Designing an antibody Fv against an IS30-like helix-turn-helix domain

The target is a transposase IS30-like helix-turn-helix domain-containing protein from Oscillospiraceae, possibly just one domain of it. The site spans helical residues, including Ala24, Arg28, Tyr34, Thr36, Tyr38 and Lys39, and loop residues, including Gly20, Ser22, Asn33, Asn52 and Arg54. All structures here are computed, so every effect on binding is a prediction rather than a measurement.

Target sequence: MAKHMTQDDRKVLEARYNAGQSVAGIARAMSFNYSTIYKELKRGDTGKMDANGRAGYSAELGQKRLYNAKQRLRYRADCPEE

Starting design: VH: QVQLQESGAELVRPGASVKLSCKASGYNFTDSLMNWVKQRPGQGLEWIGNIDAQDGIINYNQKFKDKATLTVDKSSNTAYIQLSSPTSEDSAVYYCTRMDKGPPYWGQGTTLTVSA VL: DIQLTQSPALMSASPGEKVTMTCSASSSVDSIYWYQQKPRSSPKPWIYLEDSLASGVPARFSGSGSGTSYSLTISSMEAEDAATYYCQQPDVSTSTFGGGTKLELK

In silico complex, binder last:
Amino acid sequence: MAKHMTQDDRKVLEARYNAGQSVAGIARAMSFNYSTIYKELKRGDTGKMDANGRAGYSAELGQKRLYNAKQRLRYRADCPEE
Amino acid sequence: QVQLQESGAELVRPGASVKLSCKASGYNFTDSLMNWVKQRPGQGLEWIGNIDAQDGIINYNQKFKDKATLTVDKSSNTAYIQLSSPTSEDSAVYYCTRMDKGPPYWGQGTTLTVSA
Amino acid sequence: DIQLTQSPALMSASPGEKVTMTCSASSSVDSIYWYQQKPRSSPKPWIYLEDSLASGVPARFSGSGSGTSYSLTISSMEAEDAATYYCQQPDVSTSTFGGGTKLELK
């Protein structure tokens, strides 16, 4: 069953990812769909390589970018003409 | 740069087990799943299964559960698919493919021909 | 298993025409990936995570959809766009591909 990723979930993802766990292993452990994990890793991508030799992830950045994206959608809904 | 280099074309007789390989480079092999995909001539794409290179956990398409065996060798960054008791229905191109947060990566494909 | 039905199976379009093809899932999916394949070539990633263009894909391509209904759109057909397009739901435990839409130049 698909579920929303909370900020606590993002912190767990960050901890497991920094520990070097595979994305598939993380998805199984957290009961999220693989695409949900990959969408979050893309959202919180730090732009830097992490200590495990892969693209870094930040839960804080992921949450911030999600919040910013939600604010843009609300703004567009209030202004139906572009 | 991520590369998936698949083994060369194979011609086998029915019943002669065959093992195809996919050598990965340009990323941490144990970070992601390796998927295998079959395409028969003039046909669509069929997902065979995947293997997590970190812990060896495998998911199979039920259609291929008794046909294919997926393995990895972490020391050589190589994934394998072994096809048991091949028949003409197994003649196809076999692709390895790796999921990523960006676009997935595909090998060039290995053509397997099973001739009577 | 989630079945993906691509429609139409075969279509043609003249240069400059808008092209839309669909991928329908038998139950809700989180994401759809799209691939372009030309004869004698391996499939190429085209659109990932339902609406992100792969590197080098022309901006005339777009992906959209959610739940059980997804589409790939070409805003203005070009001759090089003639190919077969496959959709995929990439679930870890059981991934599936659609049967493909063959797009021909009219």

Numbering runs sequentially along each chain. Binder residues are marked VH or VL; all others belong to the target.

1. What happens on changing VH aspartate 100, which only grazes Tyr38, to leucine? The mutant scores far below the starting design, which remains the running best. No reliable pose emerges, and so slight a contact cannot explain the loss.

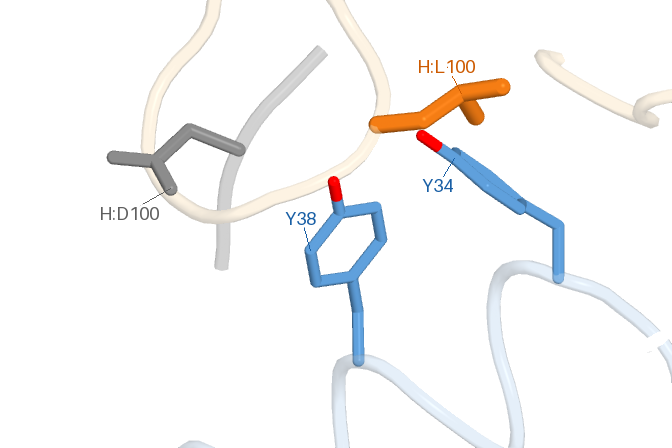
VH aspartate 100 to leucine, overlaid on the earlier pose near Tyr34 and Tyr38, with the old side chain gray, the new one orange and target residues blue. The close-ups each come from a single predicted structure, whose polar contacts are dashed; some don't hold up in repeat predictions, and the text doesn't count them.

2. How about VH leucine 33 to phenylalanine, VH aspartate 100 to lysine and VL aspartate 30 to proline? VH Leu33 rests against Ala24 and Tyr34, VH Asp100 grazes Tyr38, and VL Asp30 hydrogen-bonds to Asn33, Thr36 and Lys39. The calculation strongly disfavors the set and gives no dependable pose. Proline cannot make aspartate's side-chain bonds, but any of the edits could be responsible.

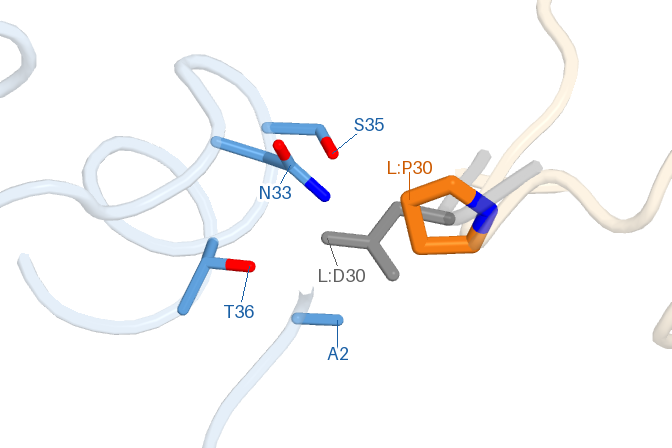
VL aspartate 30 to proline, overlaid on the earlier pose near Asn33, Ser35 and Thr36.

3. What of VH asparagine 28 to glycine, VH leucine 33 to lysine and VL leucine 49 to arginine? The old residues respectively brush Asn52, meet Ala24 and Tyr34, and lie against Lys39. This mutant is predicted to bind much worse, and its placement is uncertain. Added positive charge may suit this basic surface poorly.

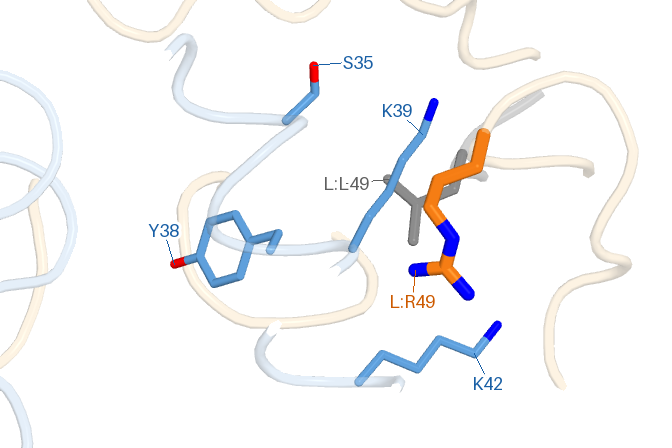
VL leucine 49 to arginine, overlaid on the earlier pose near Tyr38, Lys39 and Lys42.

4. Suppose we change VH aspartate 52 to leucine and VH lysine 101 to tyrosine? The aspartate hydrogen-bonds to Ser22 and pairs with Arg28; the lysine lies along Tyr38 and Leu41 and pairs with Asp45. The mutant comes out far behind in the prediction. No pose can be trusted, though removing both salt-bridging groups is a plausible cause.

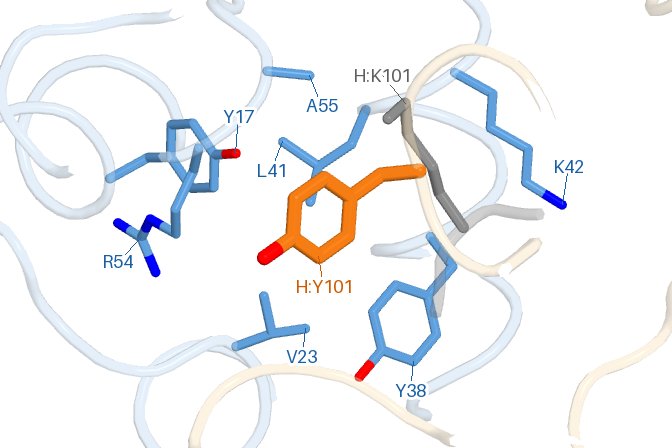
VH lysine 101 to tyrosine, with Tyr17, Tyr38, Leu41 and Arg54.

5. What follows from VH leucine 33 to arginine with VL tyrosine 48 to tryptophan? The leucine covers Ala24 and Tyr34, while the framework tyrosine scarcely reaches Lys42. The pair is computed to be unfavorable. VL Trp48 meets Tyr38, but VH Arg33 finds no stable partner, and the binder shifts, losing hydrogen bonds to Ser22 and Val23. Leucine probably fits that nonpolar patch better.

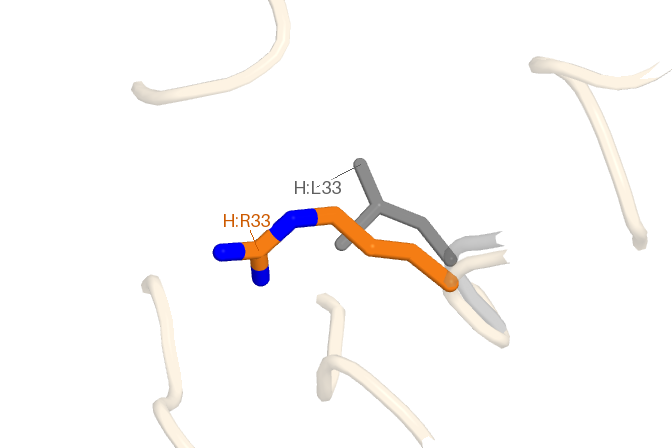
VH leucine 33 to arginine, with the old binder overlaid on the new pose and no target residue near enough to draw.

6. Now, what about VH methionine 99 to aspartate and VL serine 31 to leucine? The methionine contacts Tyr34 and Tyr38, its backbone hydrogen-bonding to the latter; the serine skims Ser35 and Lys39. The mutant scores below the running best. VL Leu31 settles against Ser35, but VH Asp99 keeps only the Tyr38 packing. A charge beside aromatic rings may be costly.

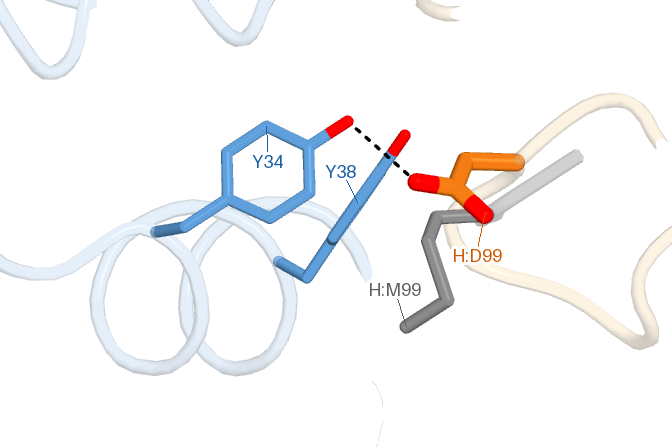
VH methionine 99 to aspartate, beside Tyr34 and Tyr38.

7. And VH aspartate 31 to phenylalanine? The aspartate forms a salt bridge with Arg54 and a backbone hydrogen bond with Val23. The calculation favors this edit, and the mutant becomes the running best. The ring keeps the backbone bond and spreads across Gly20, Asn52 and Arg54. Covering these loops apparently outweighs the salt bridge, perhaps because water weakens exposed ion pairs.

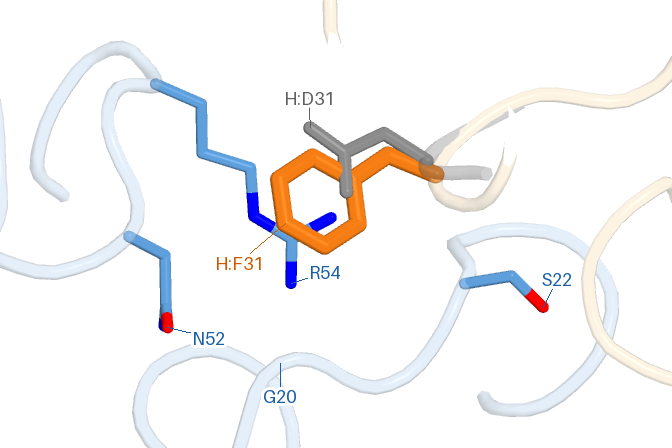
VH aspartate 31 to phenylalanine, among Gly20, Ser22, Asn52 and Arg54.

8. What do VH lysine 101 to arginine and VL proline 90 to asparagine do? The lysine contacts Tyr38, Leu41 and Asp45; the proline hardly touches Tyr34. The mutant is predicted to bind better, and both edits are kept. VH Arg101 trades the Asp45 salt bridge for hydrogen bonds to the backbones of Leu41 and Ala55, while VL Asn90 stays marginal. Arginine's additional donors may help, though neither edit is tested alone.

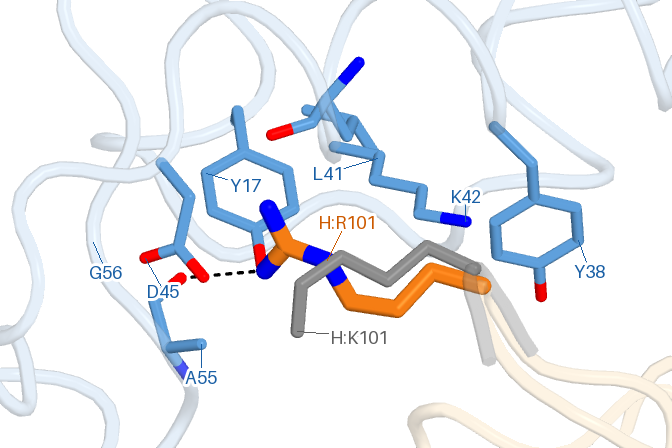
VH lysine 101 to arginine, with Tyr38, Leu41, Asp45 and Ala55.

9. How does VL aspartate 30 to leucine fare? The aspartate now hydrogen-bonds to Ser35 and Thr36 and lies against Asn33. The mutant comes out behind in the prediction. Leucine retains the Asn33 contact and a backbone bond to Lys39, and reaches Ala2, but cannot bond to the hydroxyls. This spot likely wants a hydrogen-bond acceptor.

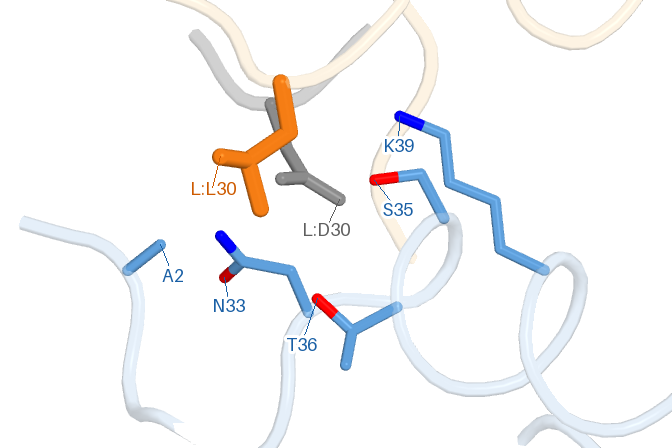
VL aspartate 30 to leucine, with Ala2, Asn33, Ser35, Thr36 and Lys39.

10. What if VH isoleucine 57 and VH methionine 99 both go to valine, and VL valine 92 to threonine? The old residues pack respectively against Arg28, against Tyr34, and across Ala24, Ala27, Arg28 and Tyr34. The mutant scores above the running best and replaces it. VH Val57 still meets Arg28, VH Val99 leans on Tyr38, and VL Thr92 makes only glancing contact. VH Arg101 gives up its bonds to Leu41 and Ala55 and reaches Tyr17, close to the like-charged Arg54. These contacts offer no clear explanation for the gain.

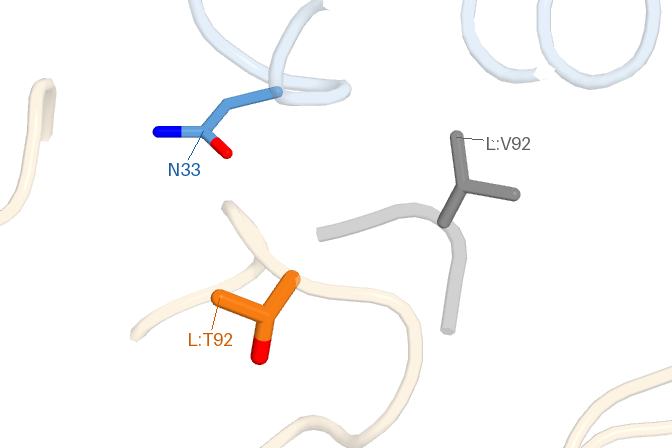
VL valine 92 to threonine near Asn33, with the old binder overlaid on the new pose.

11. What comes of VL aspartate 30 to tyrosine, VL leucine 49 to isoleucine and VL aspartate 91 to leucine? VL Asp30 bonds to Thr36, VL Leu49 touches Lys39, and VL Asp91 bonds to Ser35 and, backbone to backbone, Tyr34. The set is computed to be strongly unfavorable. VL Tyr30 reaches Ala2 and VL Ile49 holds Lys39, but VL Leu91 nearly loses contact. Losing the bonds to Tyr34, Ser35 and Thr36 probably matters most.

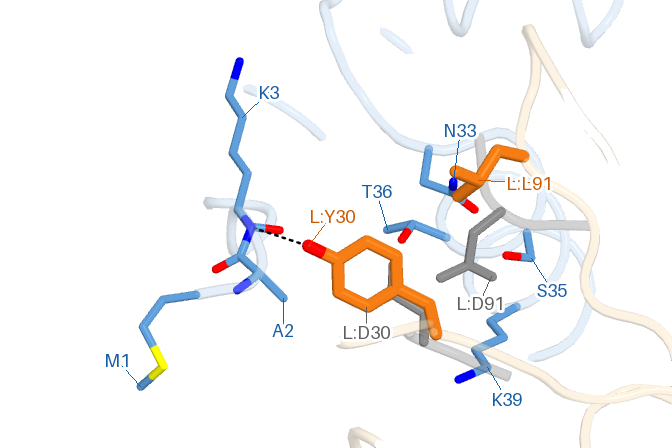
VL aspartate 30 to tyrosine and VL aspartate 91 to leucine, with Ala2, Asn33, Ser35 and Thr36.

12. And VH aspartate 52 to glycine? Here the aspartate bonds to Ser22 and the Gly25 backbone and pairs with Arg28. The mutant is predicted to bind worse. Glycine makes no lasting contact, suggesting that the carboxylate anchors the start of this target helix.

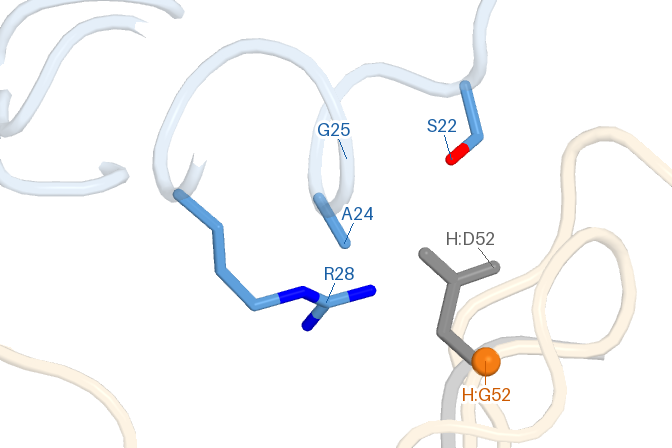
VH aspartate 52 to glycine, with Ser22, Gly25 and Arg28.

13. What about VH aspartate 52 to histidine, VH valine 57 to lysine and VL threonine 92 to isoleucine? Both VH residues contact Arg28, while the threonine brushes Asn33 and Tyr34. The mutant scores far below the running best. VH His52 hydrogen-bonds to Ser22 and Arg28, and VL Ile92 adds packing, but the salt bridge is gone and VH Lys57 sits near Arg28. Exchanging attraction for repulsion is the likely cost.

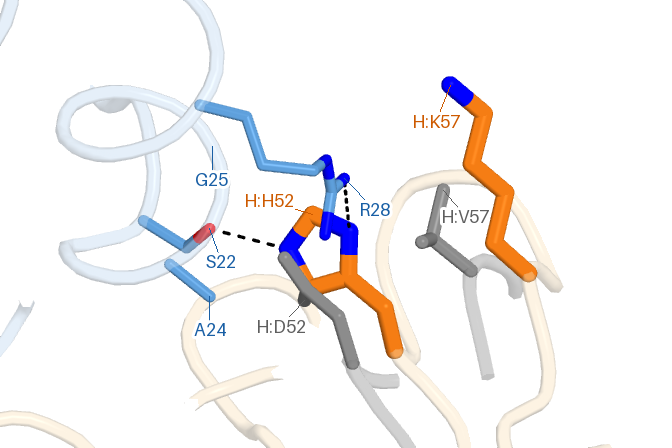
VH aspartate 52 to histidine and VH valine 57 to lysine, with Ser22 and Arg28.

14. Suppose VH phenylalanine 31 and VH glutamine 54 both become aspartate? The ring covers Gly20, Asn52 and Arg54; the glutamine bonds to the Gly20 and Ser22 backbones and touches Gln21. The calculation heavily disfavors the pair. VH Asp31 regains its salt bridge but covers less, and the shorter VH Asp54 holds only Ser22. This agrees with mutant 7, although both edits may contribute.

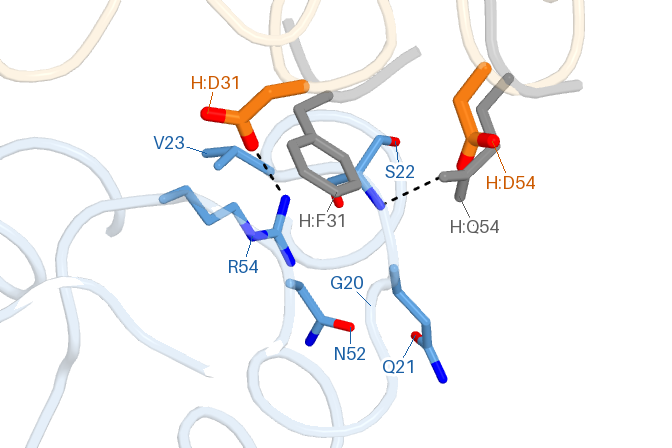
VH phenylalanine 31 and VH glutamine 54 to aspartate, with Gly20, Gln21, Ser22 and Arg54.

15. How do VH phenylalanine 31 to tryptophan, VH aspartate 52 to serine and VH valine 99 to phenylalanine fare? The old residues respectively cover Gly20, Asn52 and Arg54, hold Ser22, Gly25 and Arg28, and meet Tyr38. The mutant comes out behind in the prediction. VH Trp31 trades Gly20 for Gly53 and VH Phe99 keeps Tyr38, but VH Ser52 has no steady partner. As in mutant 12, the missing carboxylate may be responsible.

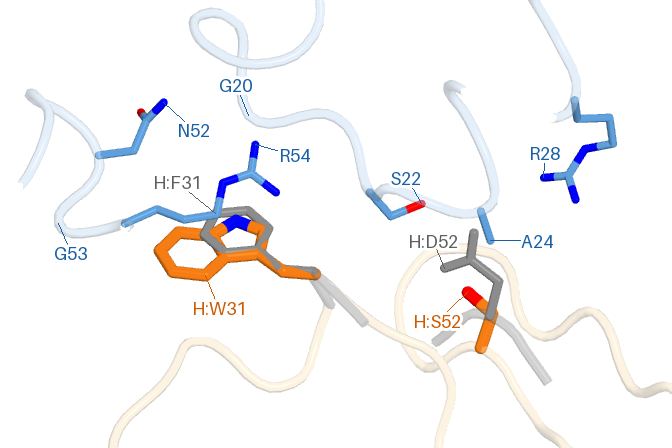
VH phenylalanine 31 to tryptophan and VH aspartate 52 to serine, with Ser22, Arg28, Asn52 and Arg54.

The overall best is mutant 10, which scores far above the start and has a confidently modeled interface. It carries VH Phe31, Val57, Val99 and Arg101, with VL Asn90 and Thr92.

Final design: VH: QVQLQESGAELVRPGASVKLSCKASGYNFTFSLMNWVKQRPGQGLEWIGNIDAQDGVINYNQKFKDKATLTVDKSSNTAYIQLSSPTSEDSAVYYCTRVDRGPPYWGQGTTLTVSA VL: DIQLTQSPALMSASPGEKVTMTCSASSSVDSIYWYQQKPRSSPKPWIYLEDSLASGVPARFSGSGSGTSYSLTISSMEAEDAATYYCQQNDTSTSTFGGGTKLELK

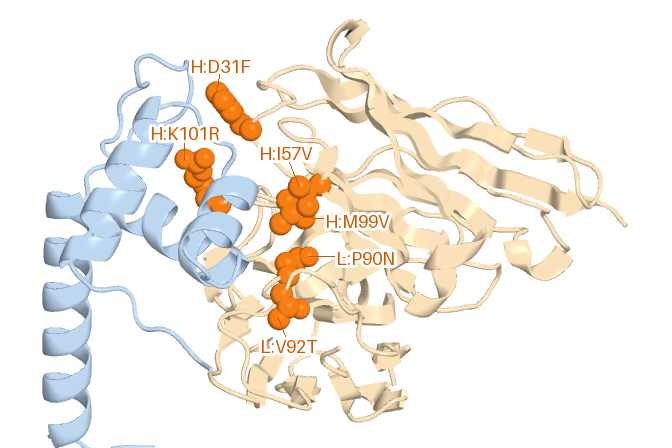
The final complex, with the target pale blue, the binder pale orange and side chains that differ from the start as orange spheres.

So what does this target want? The predictions favor carboxylates at VH 52, facing Ser22, Gly25 and Arg28, and at VL 30, facing Thr36, plus an aromatic ring at VH 31 over Gly20, Asn52 and Arg54. With evidence only from combined edits, they also favor VH Leu33 against Ala24 and Tyr34, VH Gln54 along the Gly20 loop, small nonpolar residues at VH 57 and 99, VH Arg101 beside Tyr17, Tyr38 and Leu41, and VL Asp91 at Ser35. VH Asp55, VL Glu50 and VL Ser52 engage Arg28, Lys39 and Lys42 respectively, but are never varied. The predictions argue against removing the anchoring aspartates, putting charge at VH 33 or 99, placing positive groups beside Arg28 or Lys39, and replacing VH Asp100, however little it seems to touch.